Researcher: The surface this minibinder covers is a mostly helical patch, mixing nonpolar and positively charged side chains, on a 4-vinyl reductase (4VR) domain-containing protein from Novosphingobium.

The target sequence is: MSVVVGKVGPNAIIQLADVLADRIGLEERAAALRAAGLAHYLACDPERMTDEREAAALHKVVQARLPQEWDELSWEAGERTAGYLLEHRIPKPAQWLLKRLPPAWSARLLLRAISAHAWTFAGSGAFSARIERGAIVIEIAQNPIAMPSCPWHRGVFTRLFRELVSPRVLVLQERCCAQGERACIFRIGWT

The starting binder is: QNKKLEKKIEKLFDKLFDIYFKVSNEDDEGDGDGEEEEEEEEEIEEEIEELIKEFKEVLKALRQ

The two are predicted to dock like this:
Amino acid sequence: MSVVVGKVGPNAIIQLADVLADRIGLEERAAALRAAGLAHYLACDPERMTDEREAAALHKVVQARLPQEWDELSWEAGERTAGYLLEHRIPKPAQWLLKRLPPAWSARLLLRAISAHAWTFAGSGAFSARIERGAIVIEIAQNPIAMPSCPWHRGVFTRLFRELVSPRVLVLQERCCAQGERACIFRIGWT
Amino acid sequence: QNKKLEKKIEKLFDKLFDIYFKVSNEDDEGDGDGEEEEEEEEEIEEEIEELIKEFKEVLKALRQ
Repeated sequence: MSVVVGKVGPNAIIQLADVLADRIGLEERAAALRAAGLAHYLACDPERMTDEREAAALHKVVQARLPQEWDELSWEAGERTAGYLLEHRIPKPAQWLLKRLPPAWSARLLLRAISAHAWTFAGSGAFSARIERGAIVIEIAQNPIAMPSCPWHRGVFTRLFRELVSPRVLVLQERCCAQGERACIFRIGWT
Repeated sequence: QNKKLEKKIEKLFDKLFDIYFKVSNEDDEGDGDGEEEEEEEEEIEEEIEELIKEFKEVLKALRQ
């Protein structure tokens, strides 16, 4: 295949593996990583952007191995990913400002930051977004790490927007690449 | 009037993120340089402090 490969940030792997260890056990973390072809992450987490296919493989393996639990596990991995961003990537002064603005302003500003850094989670997918009254709509066409109903993405967006915009935020996935659509479409509403 | 203040807030927000990203080269793709000099750290901290001060002034204006 071409040497140019889409990449995503390491949290899609790190956080799901950590959730597996915490909620199921270290043996399941190891088994899932091995089954995904990611044994090299058993002793050392990825530190940088990784091939998007690695994250996709792990998420698919977890669904296959734990069909009754994977949705909640993936959701929690998304929440932890947002927690990492809040702790390490989003400047504290920016968070302070967002929390003091009206939700419509905070959502717009947060979307600007998300859009500028969408390459970290959209990989080879095509990111776009629009603002509607009381909501933001995010689209990722040909999302390389889509899963049915995308619980990881929903967990990330829910945690970030609830923390920085409004505790009333609800995130719905209106369309999903893993369910036959051309794009994953997420509606993030705070009314 | 609200649009003028909104644009000022957007400008400050964008600058804060731009400065922060320059400090955090390790977050970018690849194995970039990542090295920081003590003088560069001090300049970035001063810019952040100035942006925080400006944010506080904008927030005061918004509450008026």

How do the two fit together?

Modeller: Every structure and outcome here comes from computed models of the complex, with nothing measured. The binder's first helix lies along target residues including P91, A94, W105, L109 and R112, and its second meets P93, W96, L97 and R100. The binder has 64 residues, so any higher number belongs to the target. Each candidate is made from the incumbent, the best design so far, and compared with it.

Researcher: Take S24N. The binder's S24, in the first helix, only grazes target R89.

Modeller: It is predicted to be neutral, and the starting design remains the incumbent. N24 brushes H88 and R89, probably too lightly to matter.

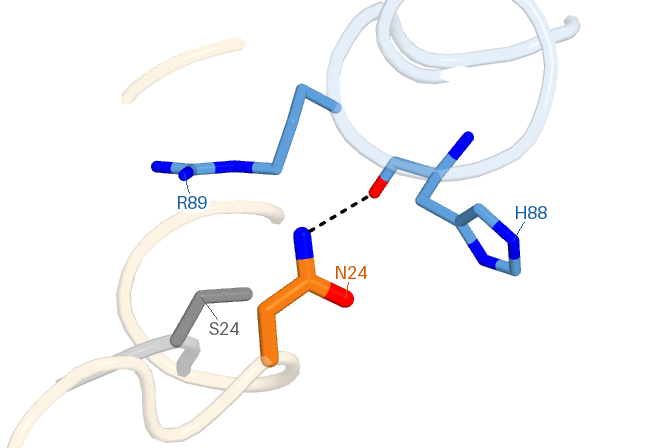
S24N beside target H88 and R89, with the old side chain in gray, the new one in orange and target residues in blue. Here and below, any dashes link polar atoms that lie close in one sampled model; the text goes by what most predictions agree on, which may be fewer bonds.

Researcher: What about E6F? Early in that helix, E6 rests against target W105 and forms a salt bridge with R108.

Modeller: This candidate comes out ahead in the prediction and becomes the incumbent. F6 lies against W105, R108 and L109, while binder L5 gains contact with W105 and L59 with L101. The salt bridges from E6 and E10 to R108 disappear. A ring covering tryptophan, leucine and the arginine's hydrocarbon stem is plausibly worth more than those charge pairs.

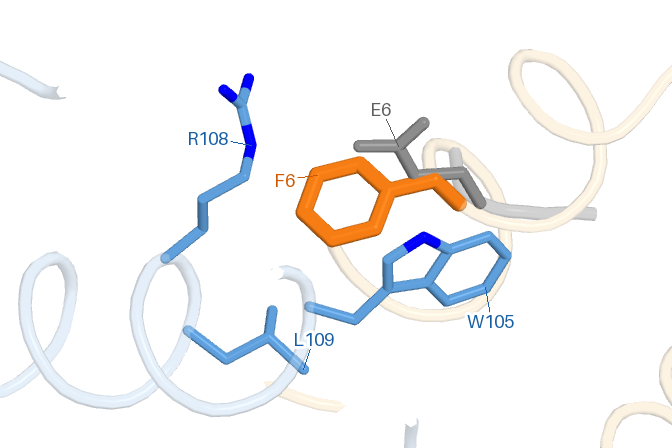
E6F with target W105, R108 and L109.

Researcher: And F17Q? F17, midway along the first helix, touches target P91 and A113.

Modeller: The calculation disfavors it. Q17 keeps A113 but loses P91, and contacts in the second helix, L59 with L101 and L62 with P102, also go. A flexible amide probably covers this nonpolar spot less well than a broad ring.

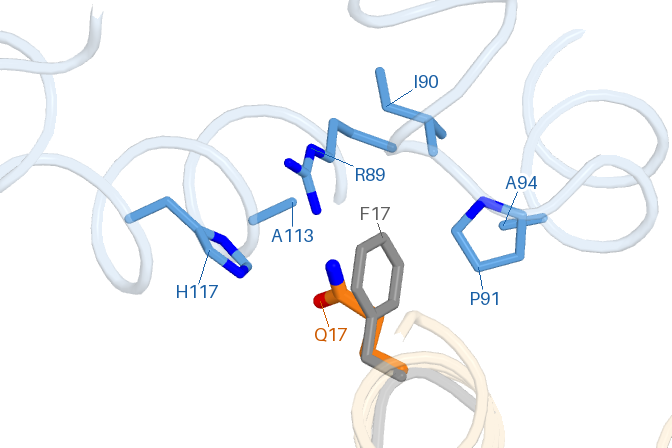
F17Q with nearby target residues, including P91, A113 and H117.

Researcher: How about E10R/Y20M? In the incumbent, E10 has a salt bridge to target R112, and Y20 leans on P91.

Modeller: The pair is expected to hurt. R10 touches L109 and R112 but puts positive charge beside positive charge. M20 retains P91, though binder L16 loses it. Turning attraction into repulsion is a likely cause, but the two mutations cannot be separated.

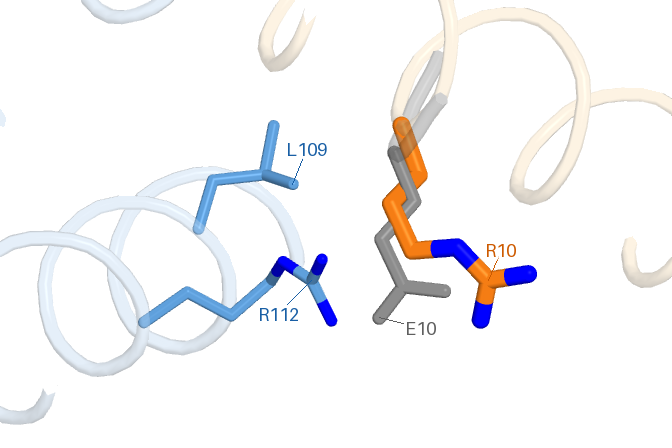
E10R with target L109 and R112.

Researcher: D14Y is a helical turn further on, where D14 also forms a salt bridge with R112.

Modeller: It comes out behind in the prediction. Y14 lies against R112 without pairing with its charge, and binder I9 loses L109. Apparently an aromatic contact does not make up for the acid here, unlike at position 6.

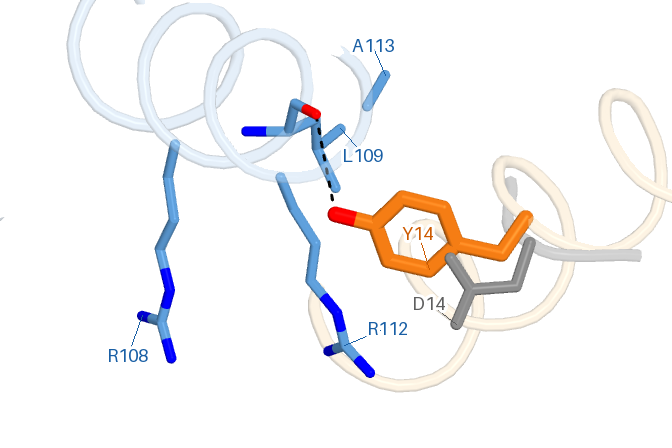
D14Y with target R108, L109, R112 and A113.

Researcher: What happens with K11R/S24N? Neither first-helix residue has a consistent target contact in the incumbent.

Modeller: The calculation favors the combination, and both mutations carry forward. Neither R11 nor N24 settles against the target, so contacts do not explain the gain. S24N alone was neutral, which hints at K11R, but that was before E6F.

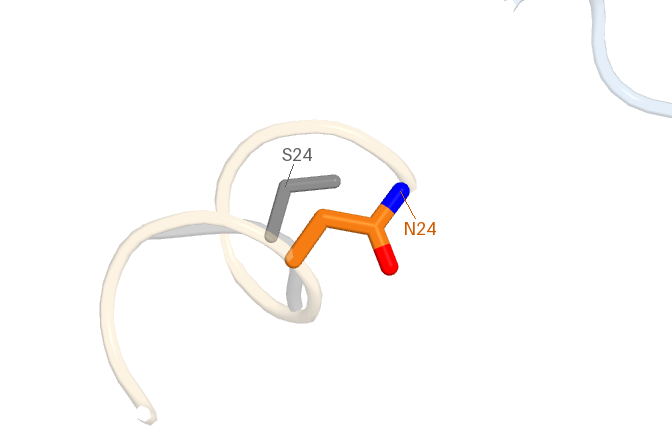
S24N, with no target residue near enough to be drawn.

Researcher: Consider F13L/L16G. In the first helix, F13 sits among target A94, L98, L109 and A113, while L16 covers P91, P93 and A94.

Modeller: That is predicted to be strongly deleterious. The model gives no reliable placement for the binder, so new contacts cannot be read. Leucine may underfill the space F13 occupies, and glycine both removes a side chain and tends to destabilize helices. Either or both could be responsible.

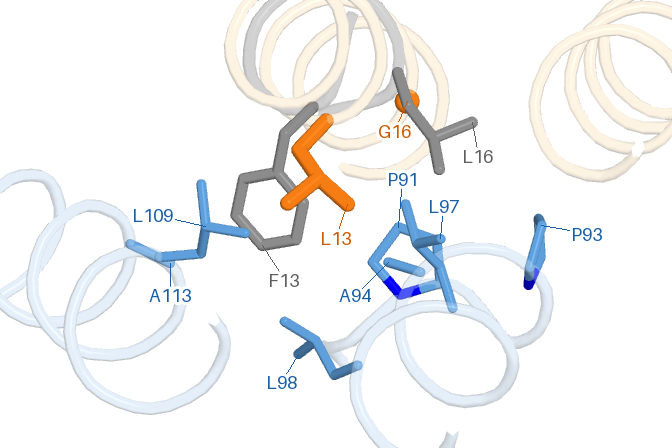
F13L and L16G with target residues including P91, A94, L98 and L109.

Researcher: In the second helix, L59 nestles among target W96, L97, R100 and L101. What does L59F do?

Modeller: It comes out far behind in the prediction. F59 leaves those partners and merely skims P102, while binder I52 moves from P93 to W96. The rigid ring seems not to fit where leucine does, shifting the binder's position.

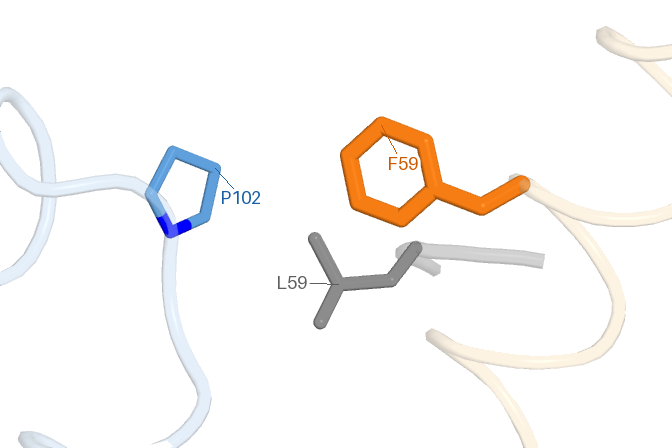
L59F near target P102, with the old binder superimposed on the new pose.

Researcher: And I48M/L62V, in the same helix? I48 grazes target P93, and L62 contacts P102 and W105.

Modeller: This candidate is disfavored by the calculation. M48 still only grazes P93, while V62 loses P102 and hardly reaches W105. A new salt bridge from binder E26 to R89 is not enough to offset the losses. Valine's shorter reach is the likelier cause, though it is not isolated.

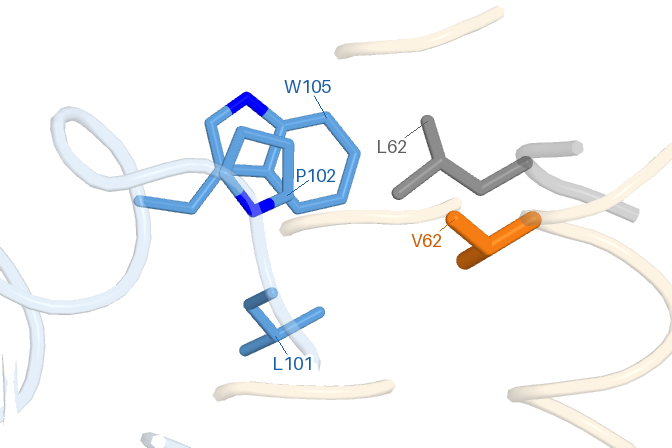
L62V with target L101, P102 and W105.

Researcher: What about L59Q, replacing that leucine among W96, L97, R100 and L101?

Modeller: It is expected to hurt. Q59 keeps only W96, and along the helix I52 loses P93 and F55 loses L97. With phenylalanine also disfavored, the site seems to need both leucine's shape and its nonpolar character.

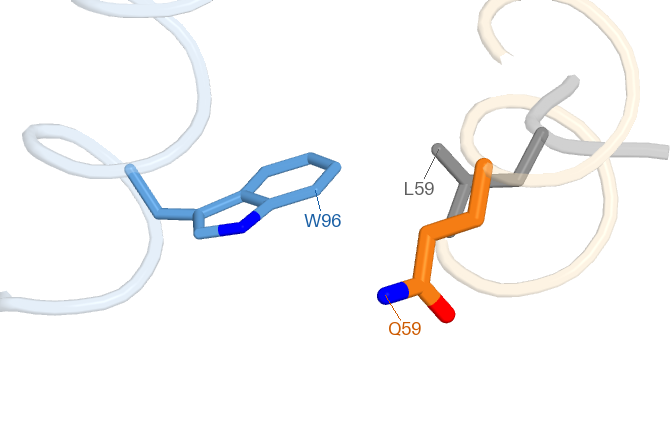
L59Q near target W96, with the old binder superimposed on the new pose.

Researcher: F17M/I52F changes both helices. F17 currently touches target P91, A94 and A113, and I52 touches P93.

Modeller: Together they are predicted to be deleterious. F52 reaches W96 as well as P93, but M17 retains only P91, and binder K56 loses W96. The thinner coverage at position 17 echoes F17Q, although this pair alone cannot assign the cause.

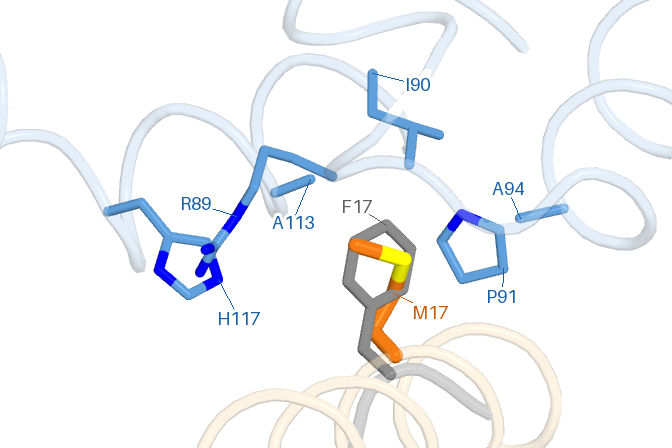
F17M with nearby target residues, including P91, A94 and A113.

Researcher: How does I9L fare? I9, in the first helix, meets target L101, W105 and L109.

Modeller: It is predicted to be beneficial and joins the incumbent. L9 keeps L101 and W105 and, in this model, touches L97 instead of L109. Leucine branches farther from the backbone, which may fit this hydrophobic patch better, and it generally suits helices more than isoleucine does.

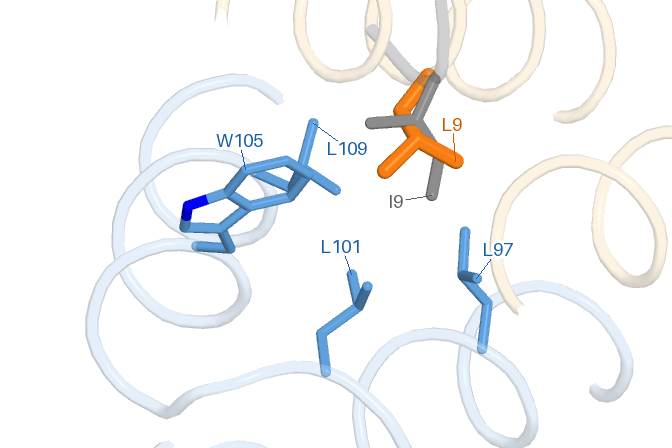
I9L with target L97, L101, W105 and L109.

Researcher: Then L9E/L16Q? L9 lies against L97, L101 and W105, and L16 against P91, P93 and A94.

Modeller: The calculation strongly disfavors it, and no dependable binding arrangement emerges. Burying a charged glutamate among leucines and tryptophan would be costly, making L9E a natural suspect, but Q16 may contribute too.

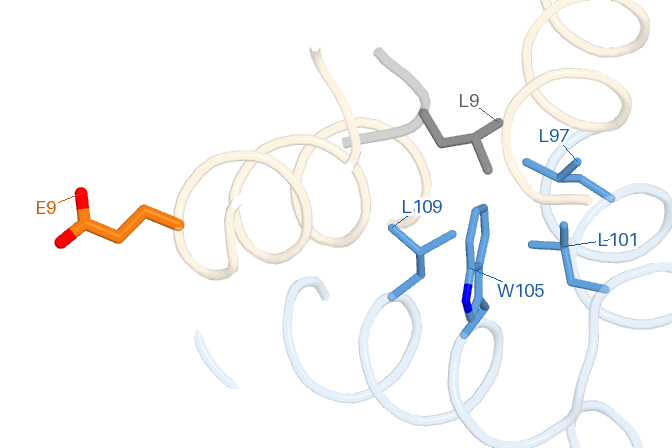
L9E with target L97, L101, W105 and L109, the variant overlaid on the earlier design's pose.

Researcher: Y20F removes the hydroxyl from the binder tyrosine resting on P91. What follows?

Modeller: The prediction is about level, so the incumbent keeps Y20. F20 touches H88 and R89 as well as P91, and binder F21 gains R89. The hydroxyl seems dispensable, and the extra contacts bring no evident benefit.

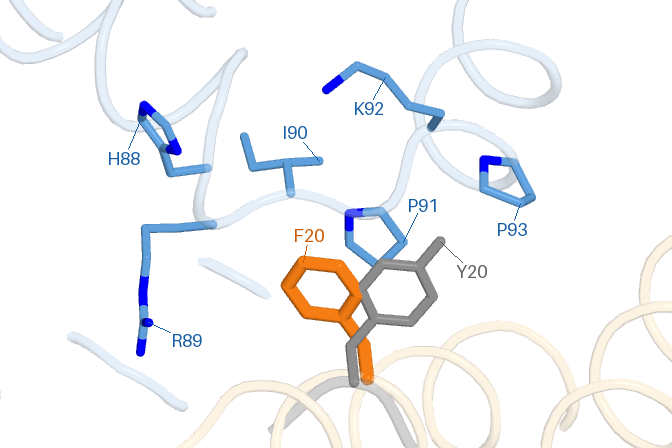
Y20F with the target stretch from H88 to P93.

Researcher: What about L16A/Y20Q? L16 covers P91, P93 and A94, and Y20 adjoins it on P91.

Modeller: The pair is expected to help, and both mutations enter the incumbent. A16 touches only P91, while Q20 contacts R89 and P91. Binder N24 now hydrogen-bonds to the backbone of H88, F17 gains I90 and F55 gains P93, although D14 no longer rests against R112. Less bulk may let the binder settle closer to the loop around P91, but neither mutation can be credited alone. Leucine is evidently not essential at 16, so its loss need not explain the earlier glycine and glutamine candidates.

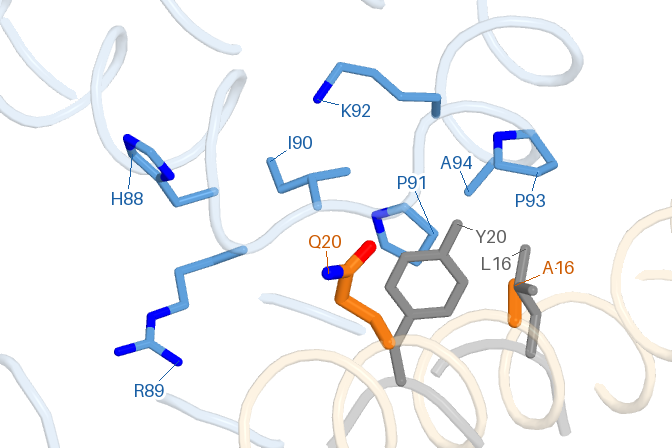
L16A and Y20Q with the target stretch from H88 to A94.

Researcher: And I52F by itself, where the binder's isoleucine contacts P93?

Modeller: It is predicted to be neutral, so I52 stays. F52 adds W96, and neighboring L51 reaches P93, without a net gain. This tolerance points to F17M as the liability in the earlier pair, though the incumbent has changed since then.

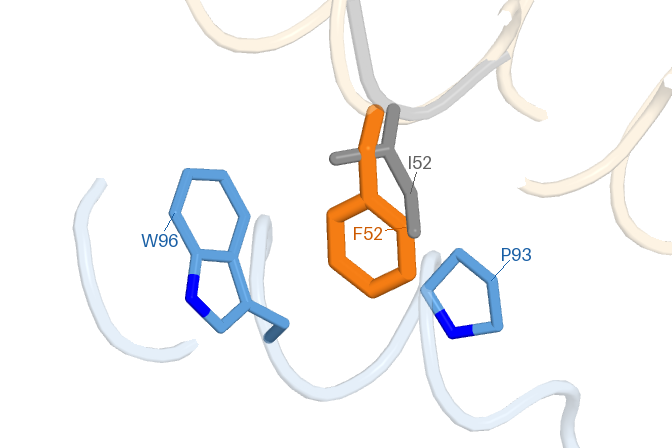
I52F with target P93 and W96.

Researcher: Take F55W/R63K, in the second helix. F55 sits against target P93 and L97, and R63 just brushes R100.

Modeller: These mutations are expected to hurt badly. W55 keeps both partners and adds A94, but I52 loses P93, and K63 has no persistent target contact. The larger indole may disturb how the helices sit together on the target. The contacts alone hardly explain so large a drop, and R63K could share in it.

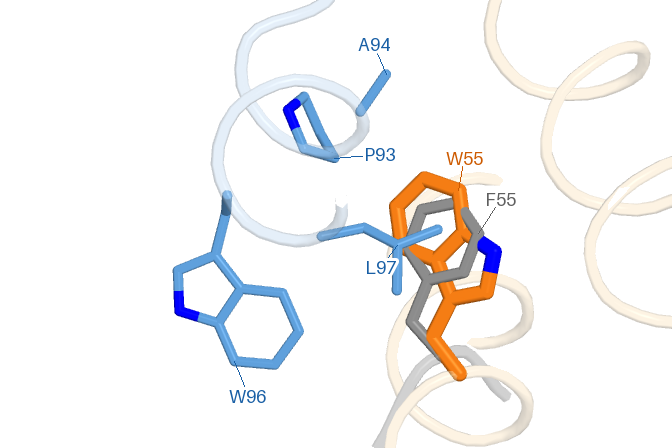
F55W with target P93, A94, W96 and L97.

Researcher: What about D28E? Binder D28 makes no regular contact with the target.

Modeller: It comes out about even in the prediction and is not kept. E28 also stays clear of the target, though F17 loses H117. Lengthening an acid outside the interface probably changes little.

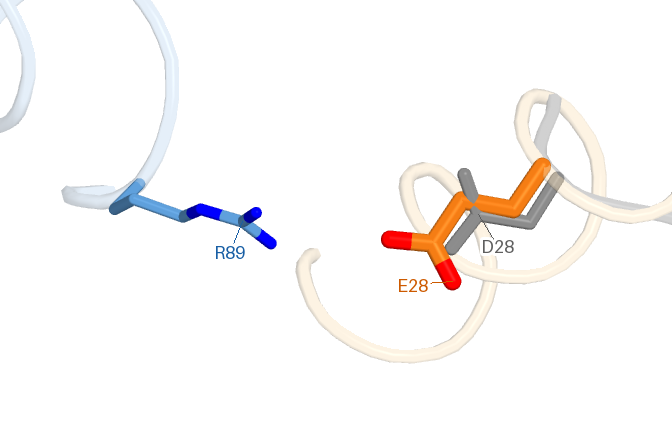
D28E with target R89.

Researcher: Which design is best overall?

Modeller: The incumbent carrying E6F/I9L/K11R/L16A/Y20Q/S24N. It comes out far ahead of the start in the prediction, with a confidently modelled interface.

Its sequence is: QNKKLFKKLERLFDKAFDIQFKVNNEDDEGDGDGEEEEEEEEEIEEEIEELIKEFKEVLKALRQ

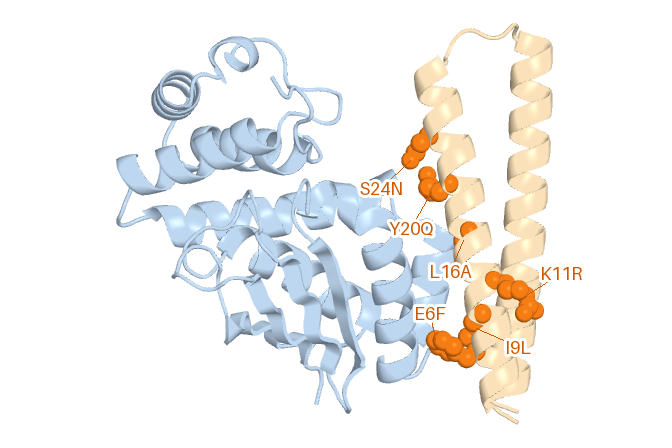
The whole final complex, with the target in pale blue, the binder in pale orange and side chains that differ from the start as orange spheres.

Researcher: So what does this target want from a binder?

Modeller: The predictions favor a well-fitted nonpolar face. On the binder's first helix, that means an aromatic F6 against W105, R108 and L109, leucine at 9 near L97 and L101, and phenylalanine at 17 across P91 and A113. F13 is central, beside A94 and L98, though it was never changed alone. Acids at 10 and 14 pair with R112. Near the P91 loop, small A16 and polar Q20 are favored together, with N24 reaching the H88 backbone.

On the second helix, the predictions favor leucine at 59 among W96, L97, R100 and L101. Less certainly, they favor F55 over P93 and L97, and L62 by W105, while position 52 accepts isoleucine or phenylalanine.

They argue against polar replacements at 17 and 59, extra bulk at 59 and giving up the acid at 14. From paired mutations, they also caution against charge at 9, positive charge facing R112, glycine at 16 and tryptophan at 55.